User: The target is a PilZ domain-containing protein from Candidatus Omnitrophota: MSQKVERRKYPRIRDENISIKLSGDGFDTITQSLDVSASGIYCKVDRPIPVMSRVQLVLSLPGKPNASHPITMNIDGVVVREHPVKKDGRVQYYDVAIFFNMLMPKERKSLIQYINSRVE

The starting nanobody, numbered sequentially along its chain: QVQLVESGGGSVQAGGSLRLSCAASGSVSGIDLMGWFRQAPGKEREGVAALNTVSGITYYANSVKGRFTVSLDNAKNTVYLQMNSLKPEDTALYYCAAFDFVTDSDGRPVITSYWGQGTQVTVSA

Here is the predicted structure of the unmutated complex.
């Protein structure tokens, strides 16, 4: 397959300062993002979460300097990629991509504003 | 750049079967995952079934395992959803979706999604 050109609909950042609580059927876990955009998030998890699993995300975005508190938002997501990362034949963690199935307009605006503030 | 057209929706009685089709056209060579989502009245959209277009591995939501089968005809760029043993709870607008995880210039995955208009499935008791 030929290497693709960038087709990003929304700006994307590499930002490990976003805390993520992922909740699903029978699990809770906390992680940090690797890549975030308005359409989805890429992160590492310590357990398998099958593709097509529905997850609830609570994102905690650090505030701007002089802001009173971080911004939190609740997002309904679906796992669309899961890849185990192995060392010496043992799974160390799972790389997952989570598509934001529903992102309310206010939350979308806040997320885009955060992303734009970090790109510059 | 990717167009998805669903067909095959309709009304059936509980216990019946339907087969949905989704024809993909355009820049389809970059699609890594194709599948089906559904949205029932008053509910959030949920994933139903999907297929990795390279490996052929299939994925199913727990609520449909054993009843639904997703498949791909590569020659026609068409994904199917065979729905058997239908229940009233399966009543929903069914969307075909395709996902592109292509690495951007930074070597990082980007989630791009494409969606059809949806096709209605109604299951009466």
């Amino acid at each position: 397959m030929s290497q693709k050109v960038e087709r990003r609909k929304y700006p994307r950042i590499r930002d490990e300062n976003i805390s993520i609580k992922l909740s699903g059927d029978g699990f809770d876990t906390i992680t940090q993002s690797l890549d975030v955009s308005a359409s989805g998030i890429y992160c590492k998890v310590d357990r398998p979460i099958p593709v097509m699993s529905r997850v609830q995300l609570v994102l905690s975005l650090p505030g701007k300097p002089n802001a009173s508190h971080p911004i939190t938002m609740n997002i309904d997501g679906v796992v669309v990629r899961e890849h185990p990362v192995k060392k010496d034949g043992r799974v160390q963690y799972y790389d997952v991509a989570i598509f934001f199935n529903m992102l309310m307009p206010k939350e979308r605006k806040s997320l885009i504003q955060y992303i734009n503030s970090r790109v510059e | 750049q990717v167009q998805l057209v669903e067909s095959g929706g309709g009304s059936v009685q509980a216990g019946g079967s339907l087969r949905l089709s989704c024809a993909a056209s355009g820049s389809v060579s970059g699609i890594d995952l194709m599948g089906w989502f559904r949205q029932a009245p008053g509910k959030e959209r949920e994933g139903v079934a999907a297929l990795n277009t390279v490996s052929g591995i299939t994925y199913y939501a727990n609520s449909v395992k054993g009843r639904f089968t997703v498949s791909l005809d590569n020659a026609k760029n068409t994904v199917y959803l065979q729905m058997n043993s239908l229940k009233p709870e399966d009543t929903a607008l069914y969307y075909c979706a395709a996902f592109d995880f292509v690495t951007d210039s930074d070597g990082r995955p980007v989630i791009t999604s494409y969606w059809g208009q949806g096709t209605q499935v109604t299951v009466s008791a």

Advisor: None of these binders has been made or tested, so every structure and binding effect is a prediction.

User: Would D100W+D104Q+I111Q help or hurt the interaction with the target?

Advisor: Hurt, and badly: the prediction finds no reliable binding pose. In the starting CDR3, D100 and D104 form salt bridges with target K4 and R12, while I111 rests on target A97 and F99. Removing those charges and making a hydrophobic contact polar could each contribute. The starting design remains the running best.

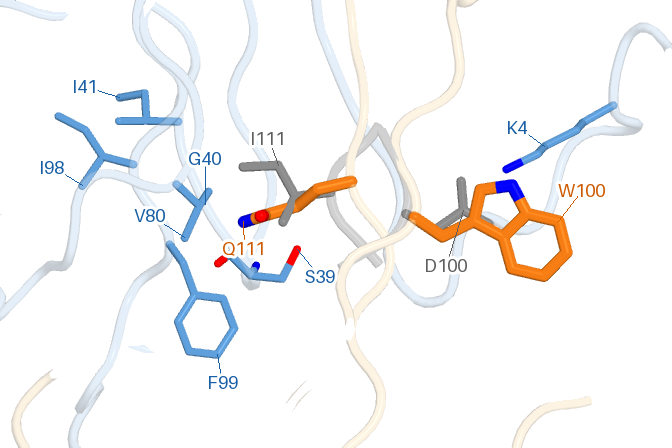
I111Q and D100W laid onto the earlier pose near target K4, S39 and F99, with old side chains gray, new ones orange and target residues blue. In every panel, a dashed line is a polar contact in that particular model; the text counts only contacts that most of the models share.

User: How's binding affected by P109R+V110D+S113P?

Advisor: Very positively, in the prediction. In CDR3, P109 only leans on target Y42, whereas R109 keeps that contact and adds salt bridges to target D35 and D95. V110 lies against target R8 and R12; D110 pairs its charge with R12 and hydrogen-bonds to target S37 and, through backbone, Y42. P113 touches target F99, as the serine does. The pose shifts, and matching charges probably explain the gain, though no mutation is isolated. This variant becomes the running best.

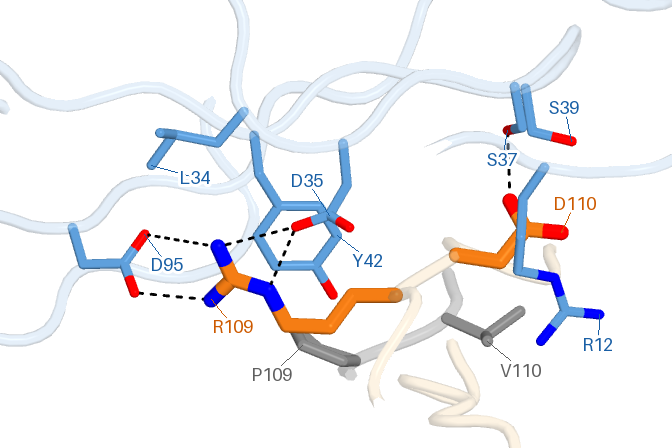
P109R and V110D with target R12, D35, S37, Y42 and D95.

User: Does S29Y+R108L leave binding intact?

Advisor: Yes, predicted binding is essentially untouched. CDR1 position 29 makes no lasting contact as either residue. In CDR3, R108 lies against target R12, and leucine keeps that contact while reaching target I13 and R14. The positive charge at 108 therefore seems dispensable. Neither mutation is carried forward.

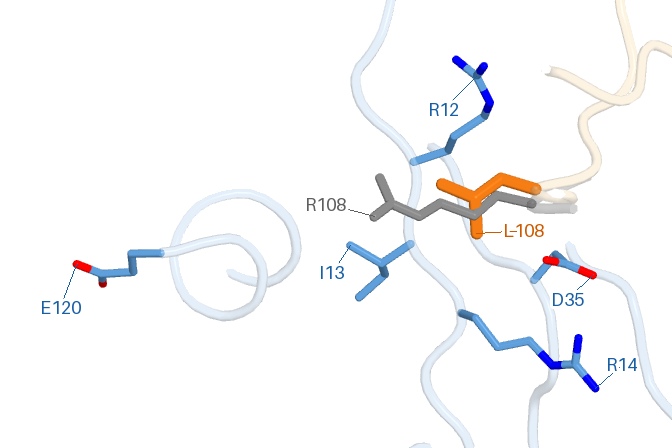
R108L beside target R12, I13 and R14.

User: Would F99Y+G107S+D110T make the binder better?

Advisor: Probably not; it looks much worse, with no dependable pose predicted. In the running best, binder F99 sits on target V80 and F99, G107 makes a backbone hydrogen bond with target R14, and D110 pairs with target R12. Threonine cannot supply that charge, tyrosine brings a hydroxyl to a hydrophobic patch, and serine may restrict the loop. Any of these could be responsible.

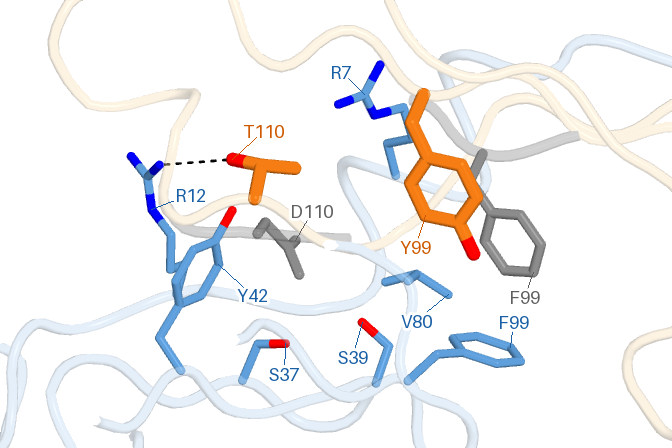
D110T and F99Y with target R12, S37, V80 and F99.

User: Would I57T+V102D help or hurt?

Advisor: Help, according to the prediction. V102 in CDR3 only grazes target R12, but D102 forms salt bridges with target R8 and R12, plus a backbone hydrogen bond to R12. Binder R108 also gains a backbone bond to that arginine. CDR2 position 57 stays clear of the target either way, so the acid beside this basic stretch is the likelier cause. Both mutations join the running best.

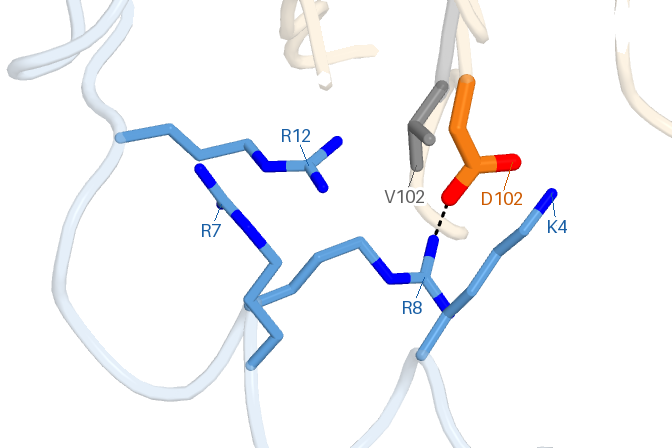
V102D near target R8 and R12.

User: How's binding affected by F101W+D102E+D104S?

Advisor: Negatively, as modelled. W101 keeps the phenylalanine's contacts with target V80 and R81 and adds a hydrogen bond to V80's backbone. However, E102 retains only the salt bridge to target R12, S104 nearly lets go of R12, and binder D110 loses its own salt bridge there. Glutamate may be too long to reproduce the aspartate's arrangement, despite having the same charge.

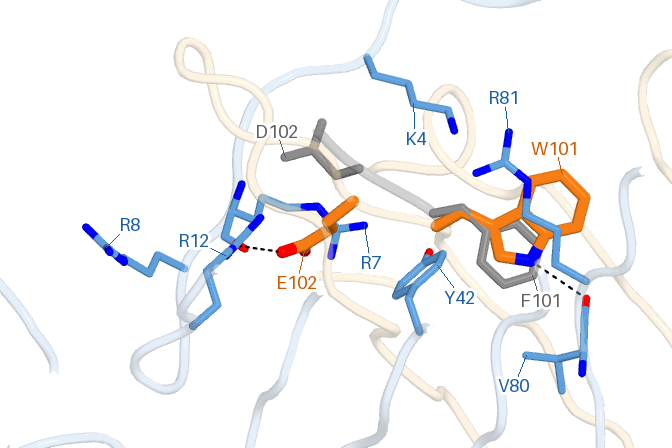
F101W and D102E with target R8, R12, V80 and R81.

User: Does F99T+T112I leave binding intact?

Advisor: No, it is predicted to impair binding. The binder's F99 ring covers target V80 and F99, and the small threonine holds on to neither. Binder L33 also leaves target V51. I112 reaches target K9, where T112 has no stable contact, but that apparently cannot make up for the exposed hydrophobic patch.

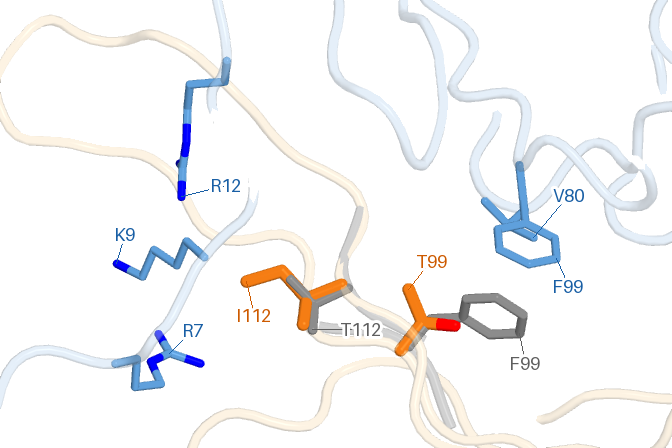
T112I and F99T with target K9, V80 and F99.

User: Would G30S+D100E+D106S make the binder better?

Advisor: Probably not; predicted binding looks unchanged. CDR1 position 30 is off the target with either residue. D100 has no persistent partner in the running best, and E100 merely brushes target R7. S106 loses the backbone hydrogen bond that D106 makes with target R14, while binder R108 gains contact with R14. These positions seem tolerant, and the running best stays.

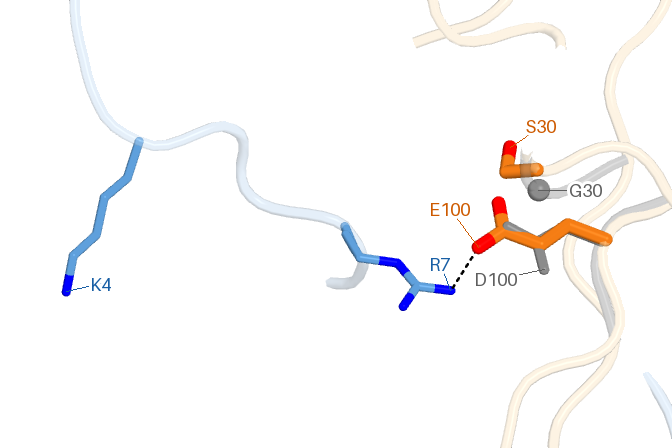
D100E and G30S with target K4 and R7.

User: Would D102F+D104E+G107D help or hurt?

Advisor: Hurt, by a large predicted margin. F102 gives up the salt bridges to target R8 and R12, E104 loses the aspartate's contact with R12, and D107 drops the glycine's backbone bond to target R14. Binder R109 and D110 lose hydrogen bonds too, suggesting that the disturbance spreads along CDR3. An acid added elsewhere in the loop does not appear to replace D102.

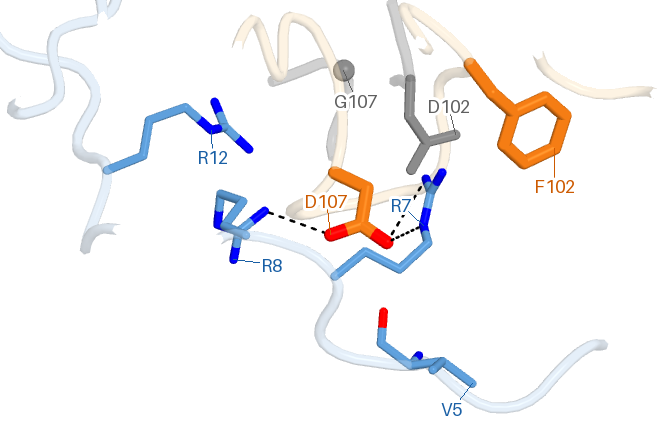
G107D and D102F near target R8 and R12, with the old binder laid onto the new pose.

User: How's binding affected by F101D+D104Q+P113S?

Advisor: Negatively, the prediction says. F101 rests against target V80 and R81. D101 trades that for a salt bridge with R81 and a backbone hydrogen bond to target K4. Q104 and S113 keep their contacts with target R12 and F99, respectively, but binder I111 loses its backbone bond to target S39. Covering V80 may be worth more than pairing with R81.

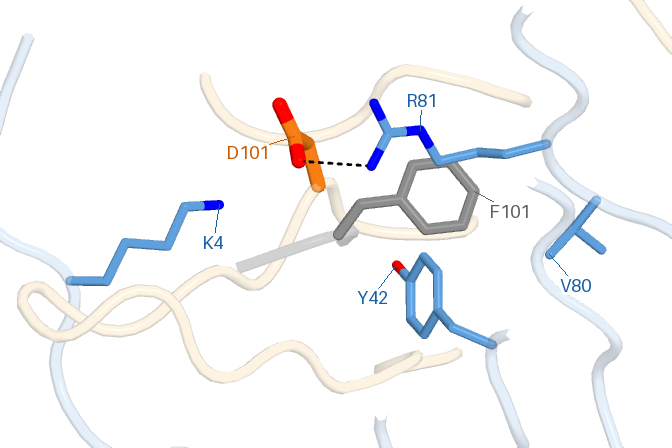
F101D with target K4, V80 and R81.

User: Does S27E+R108S+R109Y leave binding intact?

Advisor: No, predicted binding is severely impaired. Position 27 in CDR1 stays away from the target, and S108 still touches target R12 and I13, though without the backbone bond to R12. Y109 keeps only a contact with target D35, losing the arginine's salt bridges to D35 and D95 and its hold on target Y42. Since 108 tolerates leucine, the missing charge at 109 is the stronger suspect.

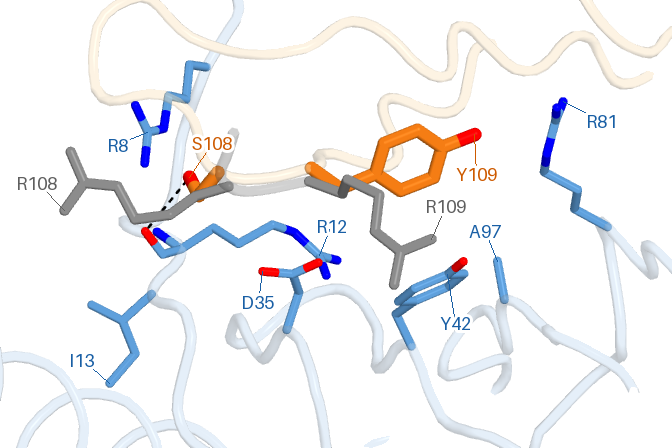
R109Y and R108S with target R12, I13, D35 and Y42.

User: Would D102Q+I111L make the binder better?

Advisor: Probably not; the prediction looks far worse. Neutral Q102 loses the aspartate's grip on target R8 and R12. L111 keeps the backbone bond to target S39 and still sits among target G40, Y42, A97 and I98, but misses V80 and F99, which isoleucine reaches. Binder G107 and R109 also lose backbone bonds. Both charge at 102 and shape at 111 may matter.

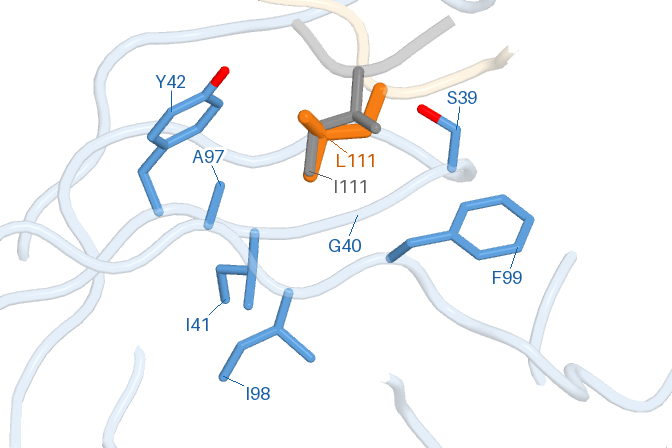
I111L among target S39, G40, Y42, A97, I98 and F99.

User: Would A50S+F99I help or hurt?

Advisor: Hurt, and the predicted loss is large. S50 in CDR2 touches target M52 just as alanine does. Binder I99 keeps target V80 but loses target F99, while binder L33 leaves target V51 and framework R45 loses a hydrogen bond to target N101. Being hydrophobic may not be enough at 99, although the serine could share the blame.

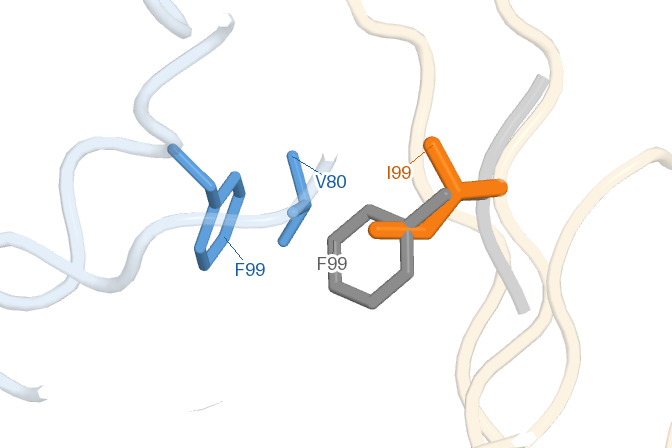
F99I beside target V80 and F99.

User: How's binding affected by Y59R+F99T+P113Y?

Advisor: Very negatively, with no trustworthy pose predicted. In the running best, Y59 in CDR2 lies over target V51 and M52, and binder F99 and P113 both meet target F99. The variant puts a charge on the first hydrophobic patch, then removes one ring and adds bulk at the second. Without a pose, these effects cannot be separated.

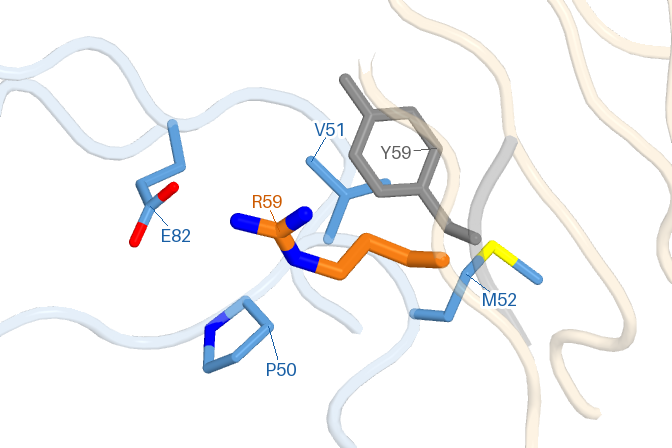
Y59R near target V51 and M52.

User: Does T103N+D104Q+R109H leave binding intact?

Advisor: No, it is predicted to weaken binding sharply. Position 103 goes from skimming target R12 to skimming target R81, and Q104 stays against R12. H109 still hydrogen-bonds to target D35 and touches Y42, but the salt bridges to D35 and D95 disappear. Binder D102 and R108 also lose backbone bonds to R12. Histidine, shorter and mostly neutral, seems a poor substitute for arginine here.

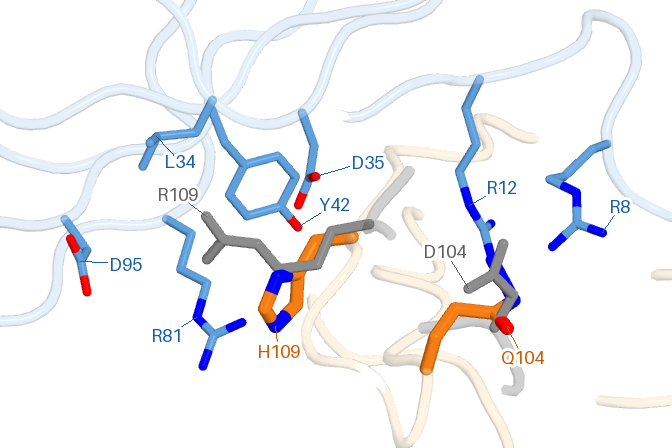
R109H and D104Q with target R12, D35, Y42 and D95.

User: Would D102Q+D110I+I111Y make the binder better?

Advisor: Probably not; it looks much worse in the prediction. Q102 disengages from target R8 and R12. I110 still touches R12 but loses the salt bridge and the hydrogen bonds to target S37 and Y42. Y111 keeps much of the isoleucine's site and hydrogen-bonds to the backbone of target S39 and I98, which apparently cannot offset removing both acids.

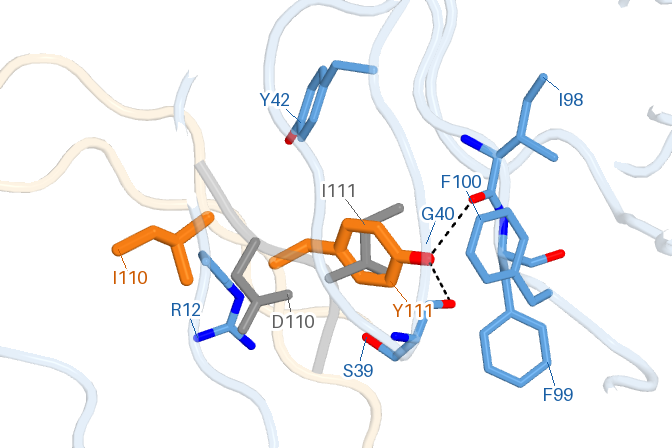
I111Y and D110I with target R12, S39, Y42, I98 and F99.

User: Would F101L+D110E+I111E help or hurt?

Advisor: Hurt, heavily, and the predicted pose shifts. L101 keeps the contact with target V80. E110 leaves target R12, S37 and Y42 for R8, K9 and S39. E111 pairs with R12 but gives up much of the isoleucine's hydrophobic site and approaches the like-charged target D35. Binder D102 loses its bonds to R12 as well. Where an acid sits seems to matter more than total charge.

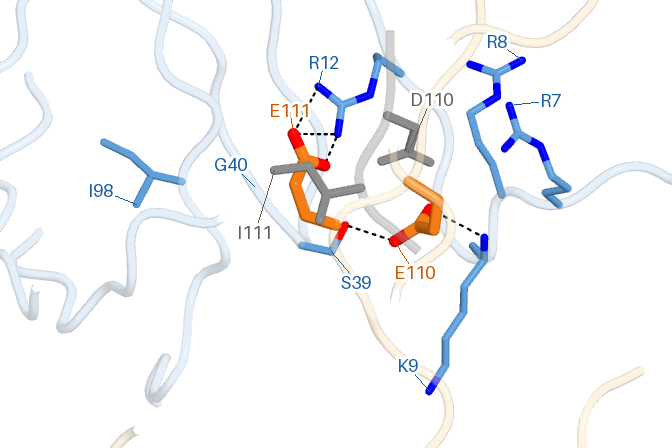
I111E and D110E with target R8, K9, R12 and S39.

User: Which design comes out best overall?

Advisor: The one carrying I57T+V102D+P109R+V110D+S113P. It is predicted to bind far better than the start, with a confidently modelled interface.

Its sequence is: QVQLVESGGGSVQAGGSLRLSCAASGSVSGIDLMGWFRQAPGKEREGVAALNTVSGTTYYANSVKGRFTVSLDNAKNTVYLQMNSLKPEDTALYYCAAFDFDTDSDGRRDITPYWGQGTQVTVSA

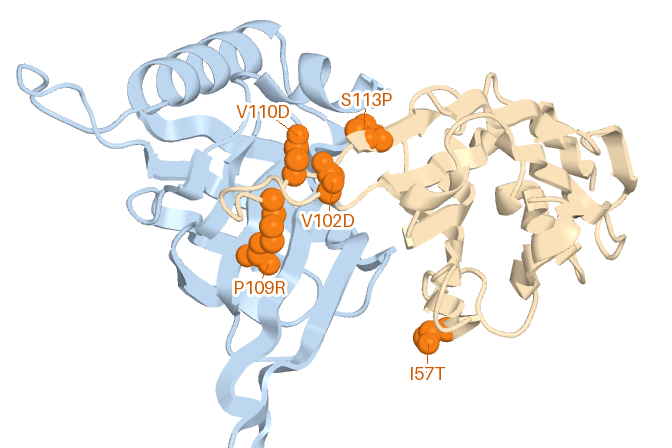
The final complex, with the target pale blue, the binder pale orange and side chains that differ from the start as orange spheres.

User: What does this target want from a binder?

Advisor: The predictions favor a CDR3 with precisely placed charges: aspartate at 102 for target R8 and R12, aspartate at 110 for target R12 and S37, and arginine at 109 for target D35 and D95.

They also favor hydrophobic cover alongside those charges. Binder I111 fills the site around target Y42, A97 and F99, binder F99 spans target V80 and F99, and F101 lies on target V80 and R81. Outside CDR3, binder L33, F37, A50 and Y59 cover the surface formed by target V51, M52, V78 and V80, while R45 hydrogen-bonds to target N101. Binder positions 29, 30, 100, 106 and 108 appear more forgiving.

The predictions argue against neutralizing 102, 109 or 110, lengthening either aspartate to glutamate, replacing the phenylalanine at 99 or the glycine at 107, and putting charge at 101 or 111. Because every variant combines mutations, each single-position preference remains an inference.